# Nanobody variants against a Faecalibacterium DUF1667 protein

The target is a DUF1667 domain-containing protein from Faecalibacterium, and the sequence used may represent one domain of it. Its binding site combines an acidic loop, a strand available for backbone pairing and a neighboring hydrophobic patch.

Target sequence: MERYRVVRIEEQMYGCEELPEGAEVCCDVTIEAADGIRKTLSCPDAELTRQGIDEGDTVLWDGTALRKA

Starting nanobody (VHH), 119 residues: QLQLVESGGGLVQPGGSLRLSCEASGFIDGIVGSYWYRQAPGKQRELVAFIKYDGTIRYADSVKGRFTISRDNAKNTVYLQMNSLRPEDTAIYYCAKLVMLGPYGLKYWGKGTPVTVSS

Here is the predicted structure of the unmutated complex.
């Protein structure tokens, strides 16, 4: 897994577009690698809360799973 | 990787029309939704419209009845037809596309195309 810094977490105003109906709130999570490359992930807010992920945290991303470092 | 190129922006008078295009290239498999966002100077980026793979379409209230999103899958292109343009529509317009990666999505962004509606 590669290390990223969480640069920004923005609540989506339209909810989770591709998740099962259940009105979960989704966030656009911008993460940045050491080389400056950024990715934007669509992630349920409940999952960010469950893991305690916030702006400034270091996270691991392997292409399919996001975890707090 | 997925690359997105927007085009069709420019300067237009109030009441005029523009058609924005977003052409996707590279690895296009797995796209589940396409979005238009805009960001005006000094403002937060806002969602304008989206179209999902199943054809579901939604618009921001501020553009309903004036803007139309559509797609041409043969050209890997999504369009935003903007009619009855107003000065408050002035912004950089960004195309975005969502690709599912298991339980998460990865959102890809274009570089943006500027739209100016002169008063």
């Amino acid at each position: 897994m590669e290390r990223y810094r969480v640069v920004r977490i923005e609540e989506q105003m339209y909810g989770c577009e591709e998740l099962p109906e259940g009105a979960e709130v989704c966030c656009d999570v911008t993460i940045e690698a050491a080389d400056g490359i950024r990715k934007t992930l669509s992630c349920p807010d409940a999952e960010l809360t469950r893991q305690g992920i916030d702006e400034g945290d270091t996270v691991l991303w392997d292409g399919t799973a996001l975890r707090k470092a | 990787q997925l690359q997105l190129v927007e085009s069709g922006g420019g300067l237009v008078q109030p009441g005029g029309s523009l058609r924005l295009s977003c052409e996707a290239s590279g690895f296009i498999d797995g796209i589940v939704g396409s979005y238009w966002y805009r960001q005006a100077p000094g403002k937060q980026r806002e969602l304008v419209a989206f179209i999902k793979y199943d054809g579901t379409i939604r618009y921001a209230d501020s553009v309903k009845g004036r803007f139309t999103i559509s797609r041409d899958n043969a050209k890997n292109t999504v369009y935003l037809q903007m009619n009855s343009l107003r000065p408050e529509d002035t912004a950089i317009y960004y195309c975005a596309k969502l690709v599912m990666l298991g339980p998460y999505g990865l959102k890809y962004w274009g570089k943006g195309t500027p739209v100016t509606v002169s008063s």

All structures and effects described here are computed predictions, unconfirmed by experiment. Numbering is sequential along each chain and follows no antibody scheme. Each design is made from, and compared with, the current lead, initially the starting nanobody.

## CDR3 and the surface around target S42

The Y35D/Y104P design is predicted to bind worse than the start. In the starting nanobody, Y35 in CDR1 rests against target Y14, while Y104 in CDR3 lies among target C43, E47, W61, A65 and L66. The variant cannot be placed reliably on the target. Losing either aromatic ring could be responsible.

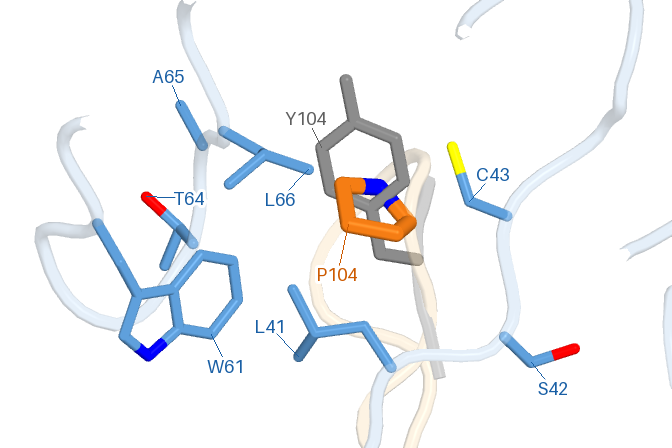
Y104P near target C43, W61, A65 and L66, with the old side chain gray, the new one orange and target residues blue. Only one of the repeated predictions is pictured each time, with dashes for its possible hydrogen bonds; the text counts only contacts that most of the models share.

Y53E/G105F comes out far behind in the prediction. Binder Y53 in CDR2 has no consistent partner, whereas G105 in CDR3 forms a backbone hydrogen bond with target S42. The variant has no dependable binding geometry. Backbone pairing brings the chains close together, so a phenyl ring may not fit, although this design does not isolate it.

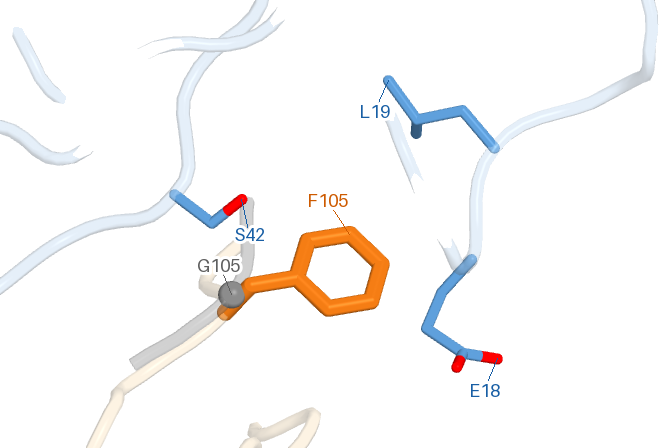
G105F overlaid on the current lead's pose, beside target E18, L19 and S42.

V32A leaves predicted binding about the same. Binder V32 in CDR1 touches target E18, and the shorter alanine makes no lasting contact, which suggests that this packing contributes little. The starting design remains the current lead.

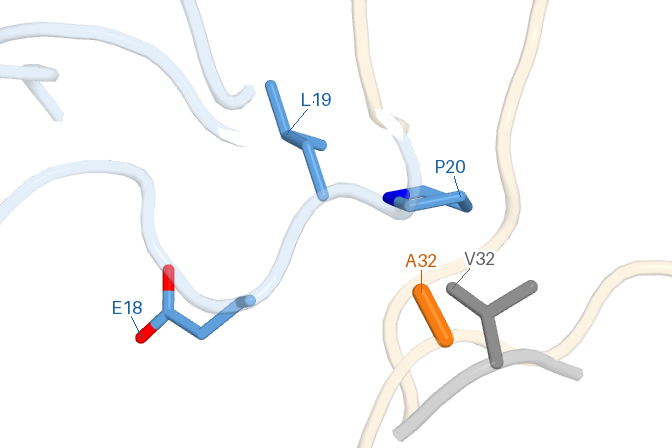
V32A beside target E18, L19 and P20.

G105W alone is expected to give a much weaker binder. The glycine pairs with the backbone of target S42, and with tryptophan in its place no reliable complex emerges. Here the loss belongs to binder position 105, probably because a large side chain obstructs the approach to the target strand or distorts CDR3.

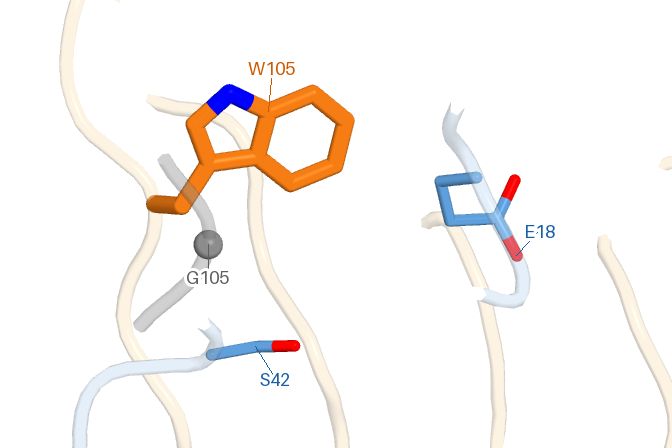
G105W overlaid on the current lead's pose, with target E18 and S42.

For Y53S/P103I the predicted effect is positive, and this design becomes the current lead. Neither residue at binder position 53 holds a contact. In CDR3, P103 only grazes target T64, whereas isoleucine settles against E47 on a target helix. Binder Y35 also gains a hydrogen bond to target E17. The added packing is a plausible cause, but the two substitutions are not separated.

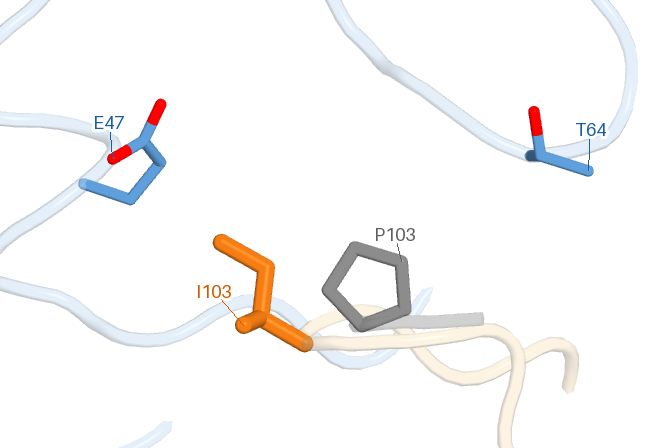
P103I with target E47 and T64.

R58K/G105I is predicted to bind far worse than the current lead. Binder R58 in CDR2 has no regular contact to lose, while G105 supplies the backbone bond to target S42. The variant's placement is uncertain. Crowding by the branched isoleucine would agree with the tryptophan result, though R58K may contribute.

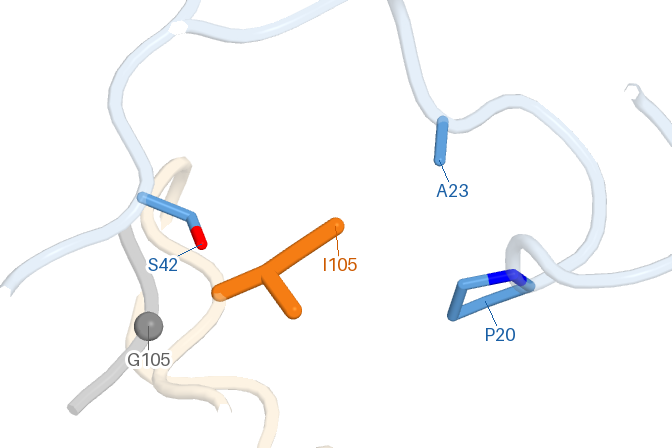
G105I near target P20, A23 and S42.

## The acidic loop and the target strand

G33P comes out ahead in the prediction and is carried forward with Y53S/P103I. The CDR1 glycine makes no stable contact, but proline lies against target E18. Binder S53 gains a hydrogen bond to that glutamate and the backbone of binder Y59 gains one to target Y14, while binder Y104 loses one to target E47. Proline adds nonpolar surface and restricts the backbone, which may help seat CDR1 against the acidic loop.

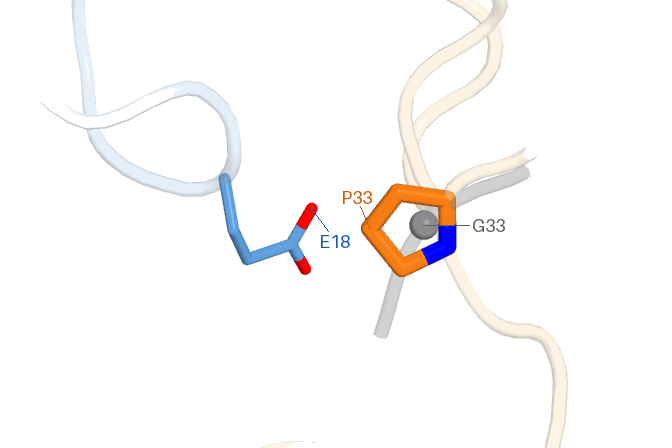
G33P beside target E18.

The predicted effect of K107Y is neutral, and the current lead keeps its lysine. That CDR3 residue forms salt bridges with target E17 and D28. Tyrosine instead hydrogen bonds to target Q12, Y14 and D28 and lies along target T40, L41 and S42, preserving the backbone bond to T40. Elsewhere, binder S53 and Y104 gain hydrogen bonds, while P33 and F50 lose packing against the acidic loop. The gains and losses appear to cancel.

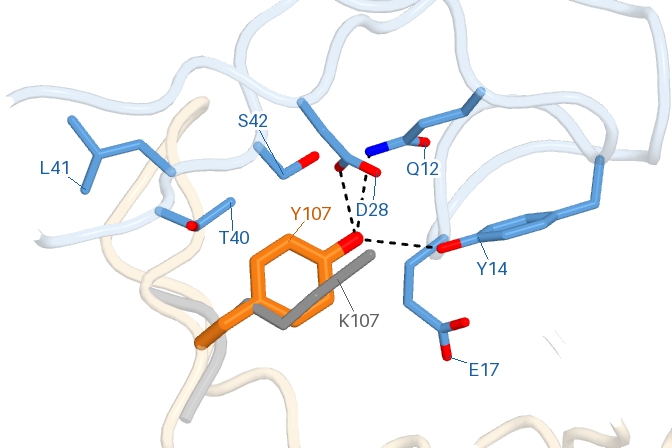
K107Y among target Q12, Y14, E17, D28 and T40.

K52I/I103S/Y104S is expected to hurt severely. In the current lead, K52 touches target E17 and hydrogen bonds to the backbone of target L19, I103 meets target E47, and Y104 covers the patch around target W61. No trustworthy arrangement is found for the variant. Two serines remove much of the nonpolar surface of CDR3, a likely cost, and isoleucine cannot reproduce the lysine's hydrogen bond.

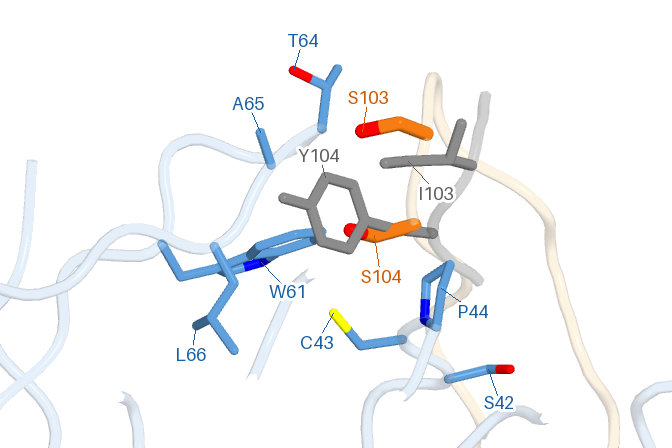
Y104S and I103S near target C43, P44, W61 and L66.

F50I/I103L/G105A falls far behind in the prediction. Binder I50 still contacts target Y14 and E17, L103 meets target P20 instead of E47, and A105 keeps the backbone bond to target S42. Binder Y104 trades packing for a hydrogen bond at target E47, and framework W109 loses packing against target T40. These modest shifts do not readily explain so large a drop.

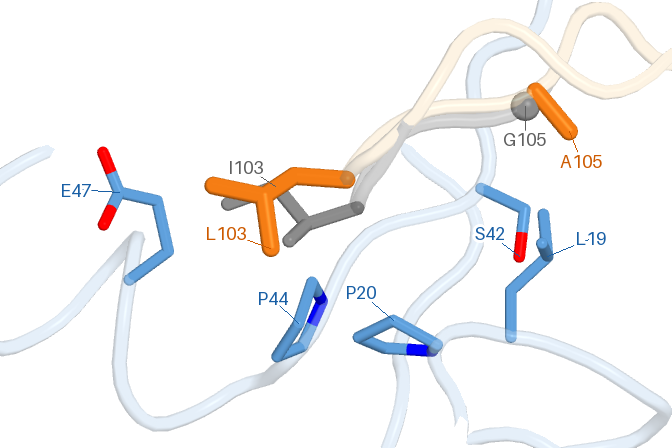
I103L and G105A with target P20, S42, P44 and E47.

V32K/R58H/L106E is expected to be a stronger binder, and all three substitutions enter the current lead. Binder L106 only brushes the target strand, whereas glutamate lies against target K39 and L41 and forms a salt bridge with K39. Binder H58 keeps the arginine's contact with target Y14 but not its salt bridge to target E21, and position 32 has no persistent partner before or after. The new charge pair is the most apparent explanation, although it is not tested alone.

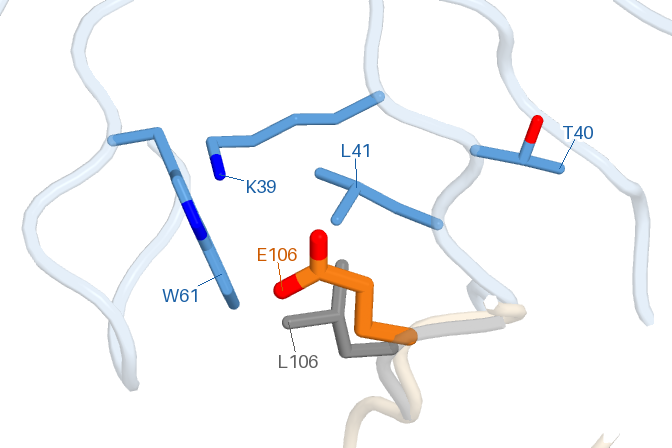
L106E beside target K39, T40, L41 and W61.

## The target W61 patch and the CDR1 and CDR2 contacts

The predicted effect of S53D/L101V/Y104D is strongly negative. Binder S53 hydrogen bonds to target E18, and both L101 and Y104 lean on target W61. The variant adopts no well-defined position. It plausibly suffers from smaller side chains over the hydrophobic patch and from new negative charges near target glutamates.

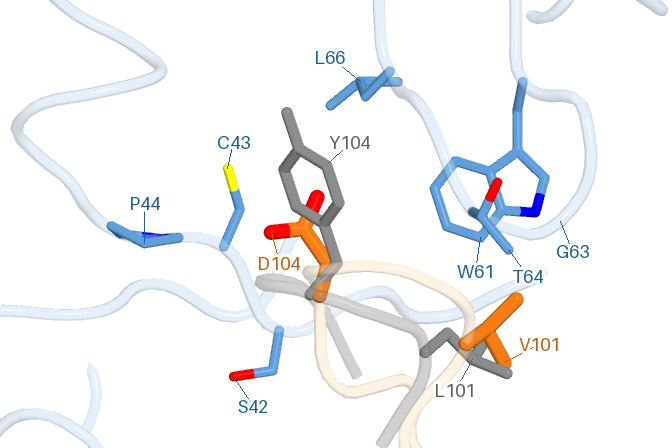
Y104D and L101V overlaid on the current lead's pose, near target C43, W61 and L66.

F50R/I103Q is predicted to bind worse. Binder F50 rests against target Y14 and E17. Arginine retains the Y14 contact, bonds to its backbone and forms a salt bridge with E17, but binder Y35 and K107 lose their polar contacts to that glutamate. Binder position 103 only skims the target with either side chain. Arginine may simply displace existing partners of E17, though a cost from glutamine cannot be excluded.

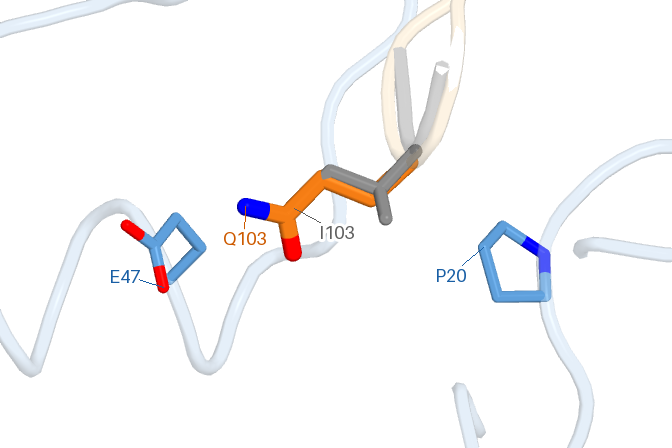
I103Q with target P20 and E47.

Y104D by itself is expected to produce a far weaker binder. The tyrosine spans target C43, E47, W61, A65 and L66, and the aspartate variant yields no credible complex. This isolates binder position 104. A short, charged side chain presumably cannot cover the patch and is costly to bury near target E47.

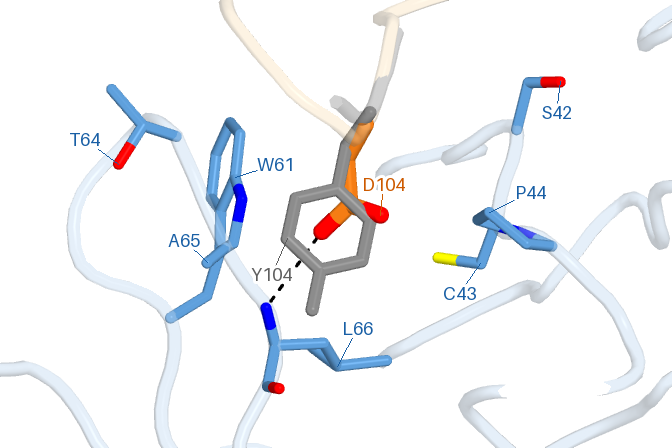
Y104D beside target C43, W61, A65 and L66.

P33A/S53D/H58R comes out behind in the prediction. Binder A33 hardly reaches target E18, where proline sits, and D53 loses the serine's hydrogen bonds to the same residue. Binder R58 exchanges the histidine's contact with target Y14 for a salt bridge to target E17, while K107 loses its own bridge there. A looser hold on E18, perhaps with repulsion from the aspartate, may outweigh the new contacts.

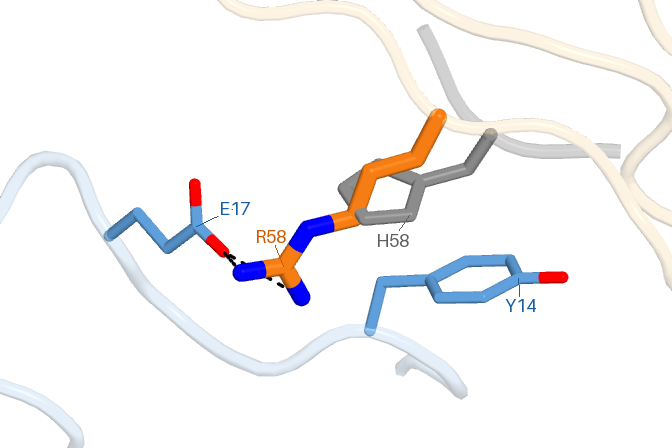
H58R with target Y14 and E17.

D29S/P33G/H58R is expected to hurt. Binder position 29 has no settled contact in either form. Glycine gives up the proline's packing against target E18, and arginine, replacing the histidine on target Y14, finds no regular partner this time. Binder Y35 also lets go of target E17. The result agrees with the isolated benefit of G33P, without proving that its reversal is the whole cause.

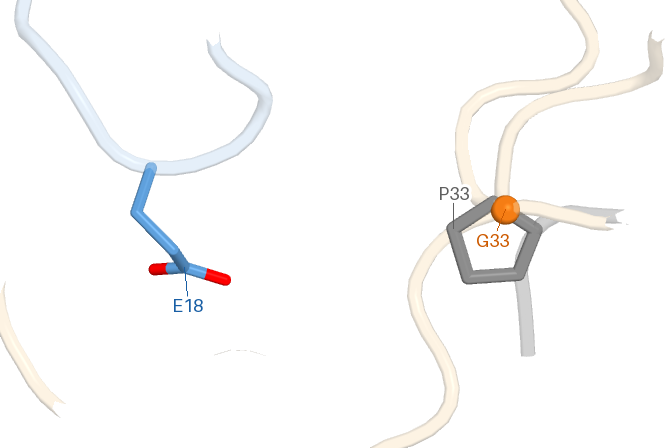
P33G beside target E18.

M100K/Y104K/E106M is predicted to bind much worse. In the current lead, M100 lies against target E18 and L19, Y104 occupies the hydrophobic patch, and E106 pairs with target K39. The variant's geometry is too uncertain to assign contacts. Losing the aromatic ring is a likely contributor, possibly compounded by removal of the salt bridge.

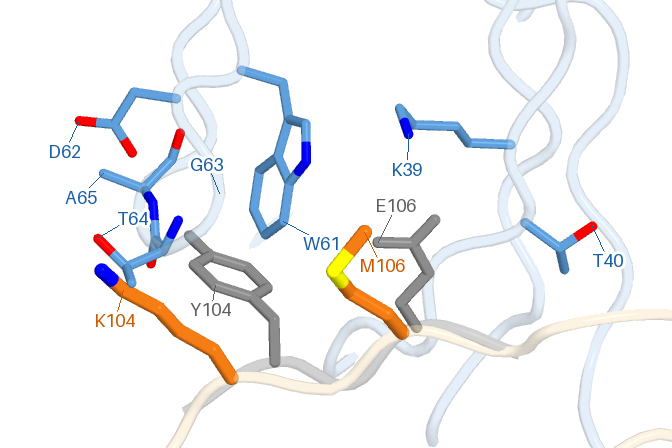
Y104K and E106M overlaid on the current lead's pose, with target K39, T40, W61 and A65.

For P33A/L98N, the predicted effect is large and negative. Binder A33 gives up the packing on target E18 and only grazes E17. In CDR3, L98 lightly touches target E18 and S42, and asparagine retains only the latter contact. Binder F50 and W109 lose packing against target E17 and T40, respectively, although K32 and K52 gain some on the acidic loop. Direct contacts explain the size poorly; leucine may help support the binder's loops.

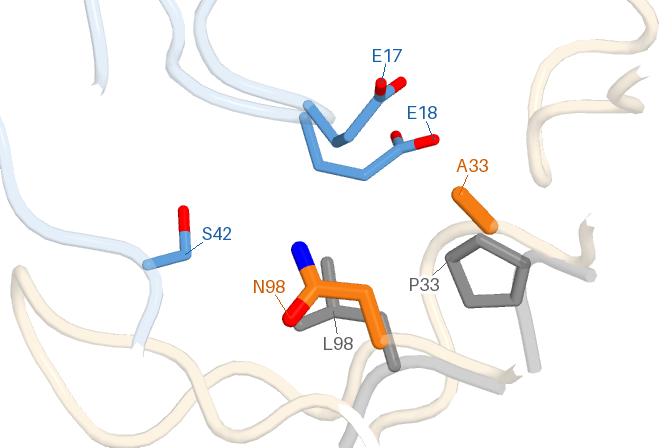
L98N and P33A near target E17, E18 and S42.

F50R/S53V/Y104Q is expected to be a much weaker binder. It replaces the ring against target Y14 and E17, the hydroxyl bonded to target E18 and the ring on the target W61 patch. No reliable binding mode is obtained. The loss fits the other replacements of binder Y104 but cannot be divided among the three substitutions.

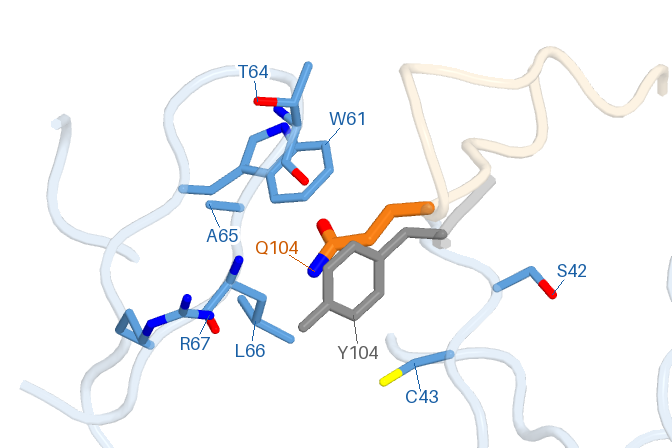
Y104Q overlaid on the current lead's pose, near target C43, W61, A65 and L66.

## The whole interface

The highest-ranked design carries V32K/G33P/Y53S/R58H/P103I/L106E and is predicted to bind far better than the start, with a confidently modelled interface.

Final sequence: QLQLVESGGGLVQPGGSLRLSCEASGFIDGIKPSYWYRQAPGKQRELVAFIKSDGTIHYADSVKGRFTISRDNAKNTVYLQMNSLRPEDTAIYYCAKLVMLGIYGEKYWGKGTPVTVSS

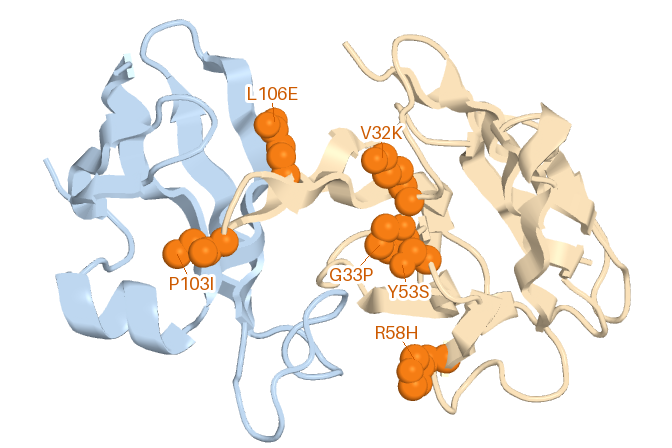
The final complex, with the target pale blue, the binder pale orange and side chains that differ from the start as orange spheres.

The predictions favor a CDR3 that pairs with the target strand and covers the adjacent hydrophobic patch. That means tyrosine at binder position 104, accompanied by L101 on target W61, and glycine at 105 against target S42. Glutamate at binder position 106 complements target K39, while 107 accepts lysine or tyrosine, both of which reach target D28 and keep the backbone bond to target T40. Framework W109 also holds T40.

At the acidic loop, the predictions favor proline at binder position 33 against target E18. Designs with several substitutions give less direct support for a small hydrogen-bonding residue at binder position 53, rings at 35, 50 and 58 around target Y14 and E17, and nonpolar L98 and I103. They disfavor nonaromatic replacements at 104, every tested side chain at 105, and combinations containing aspartate at 53 or arginine at 50, even where the arginine adds a salt bridge.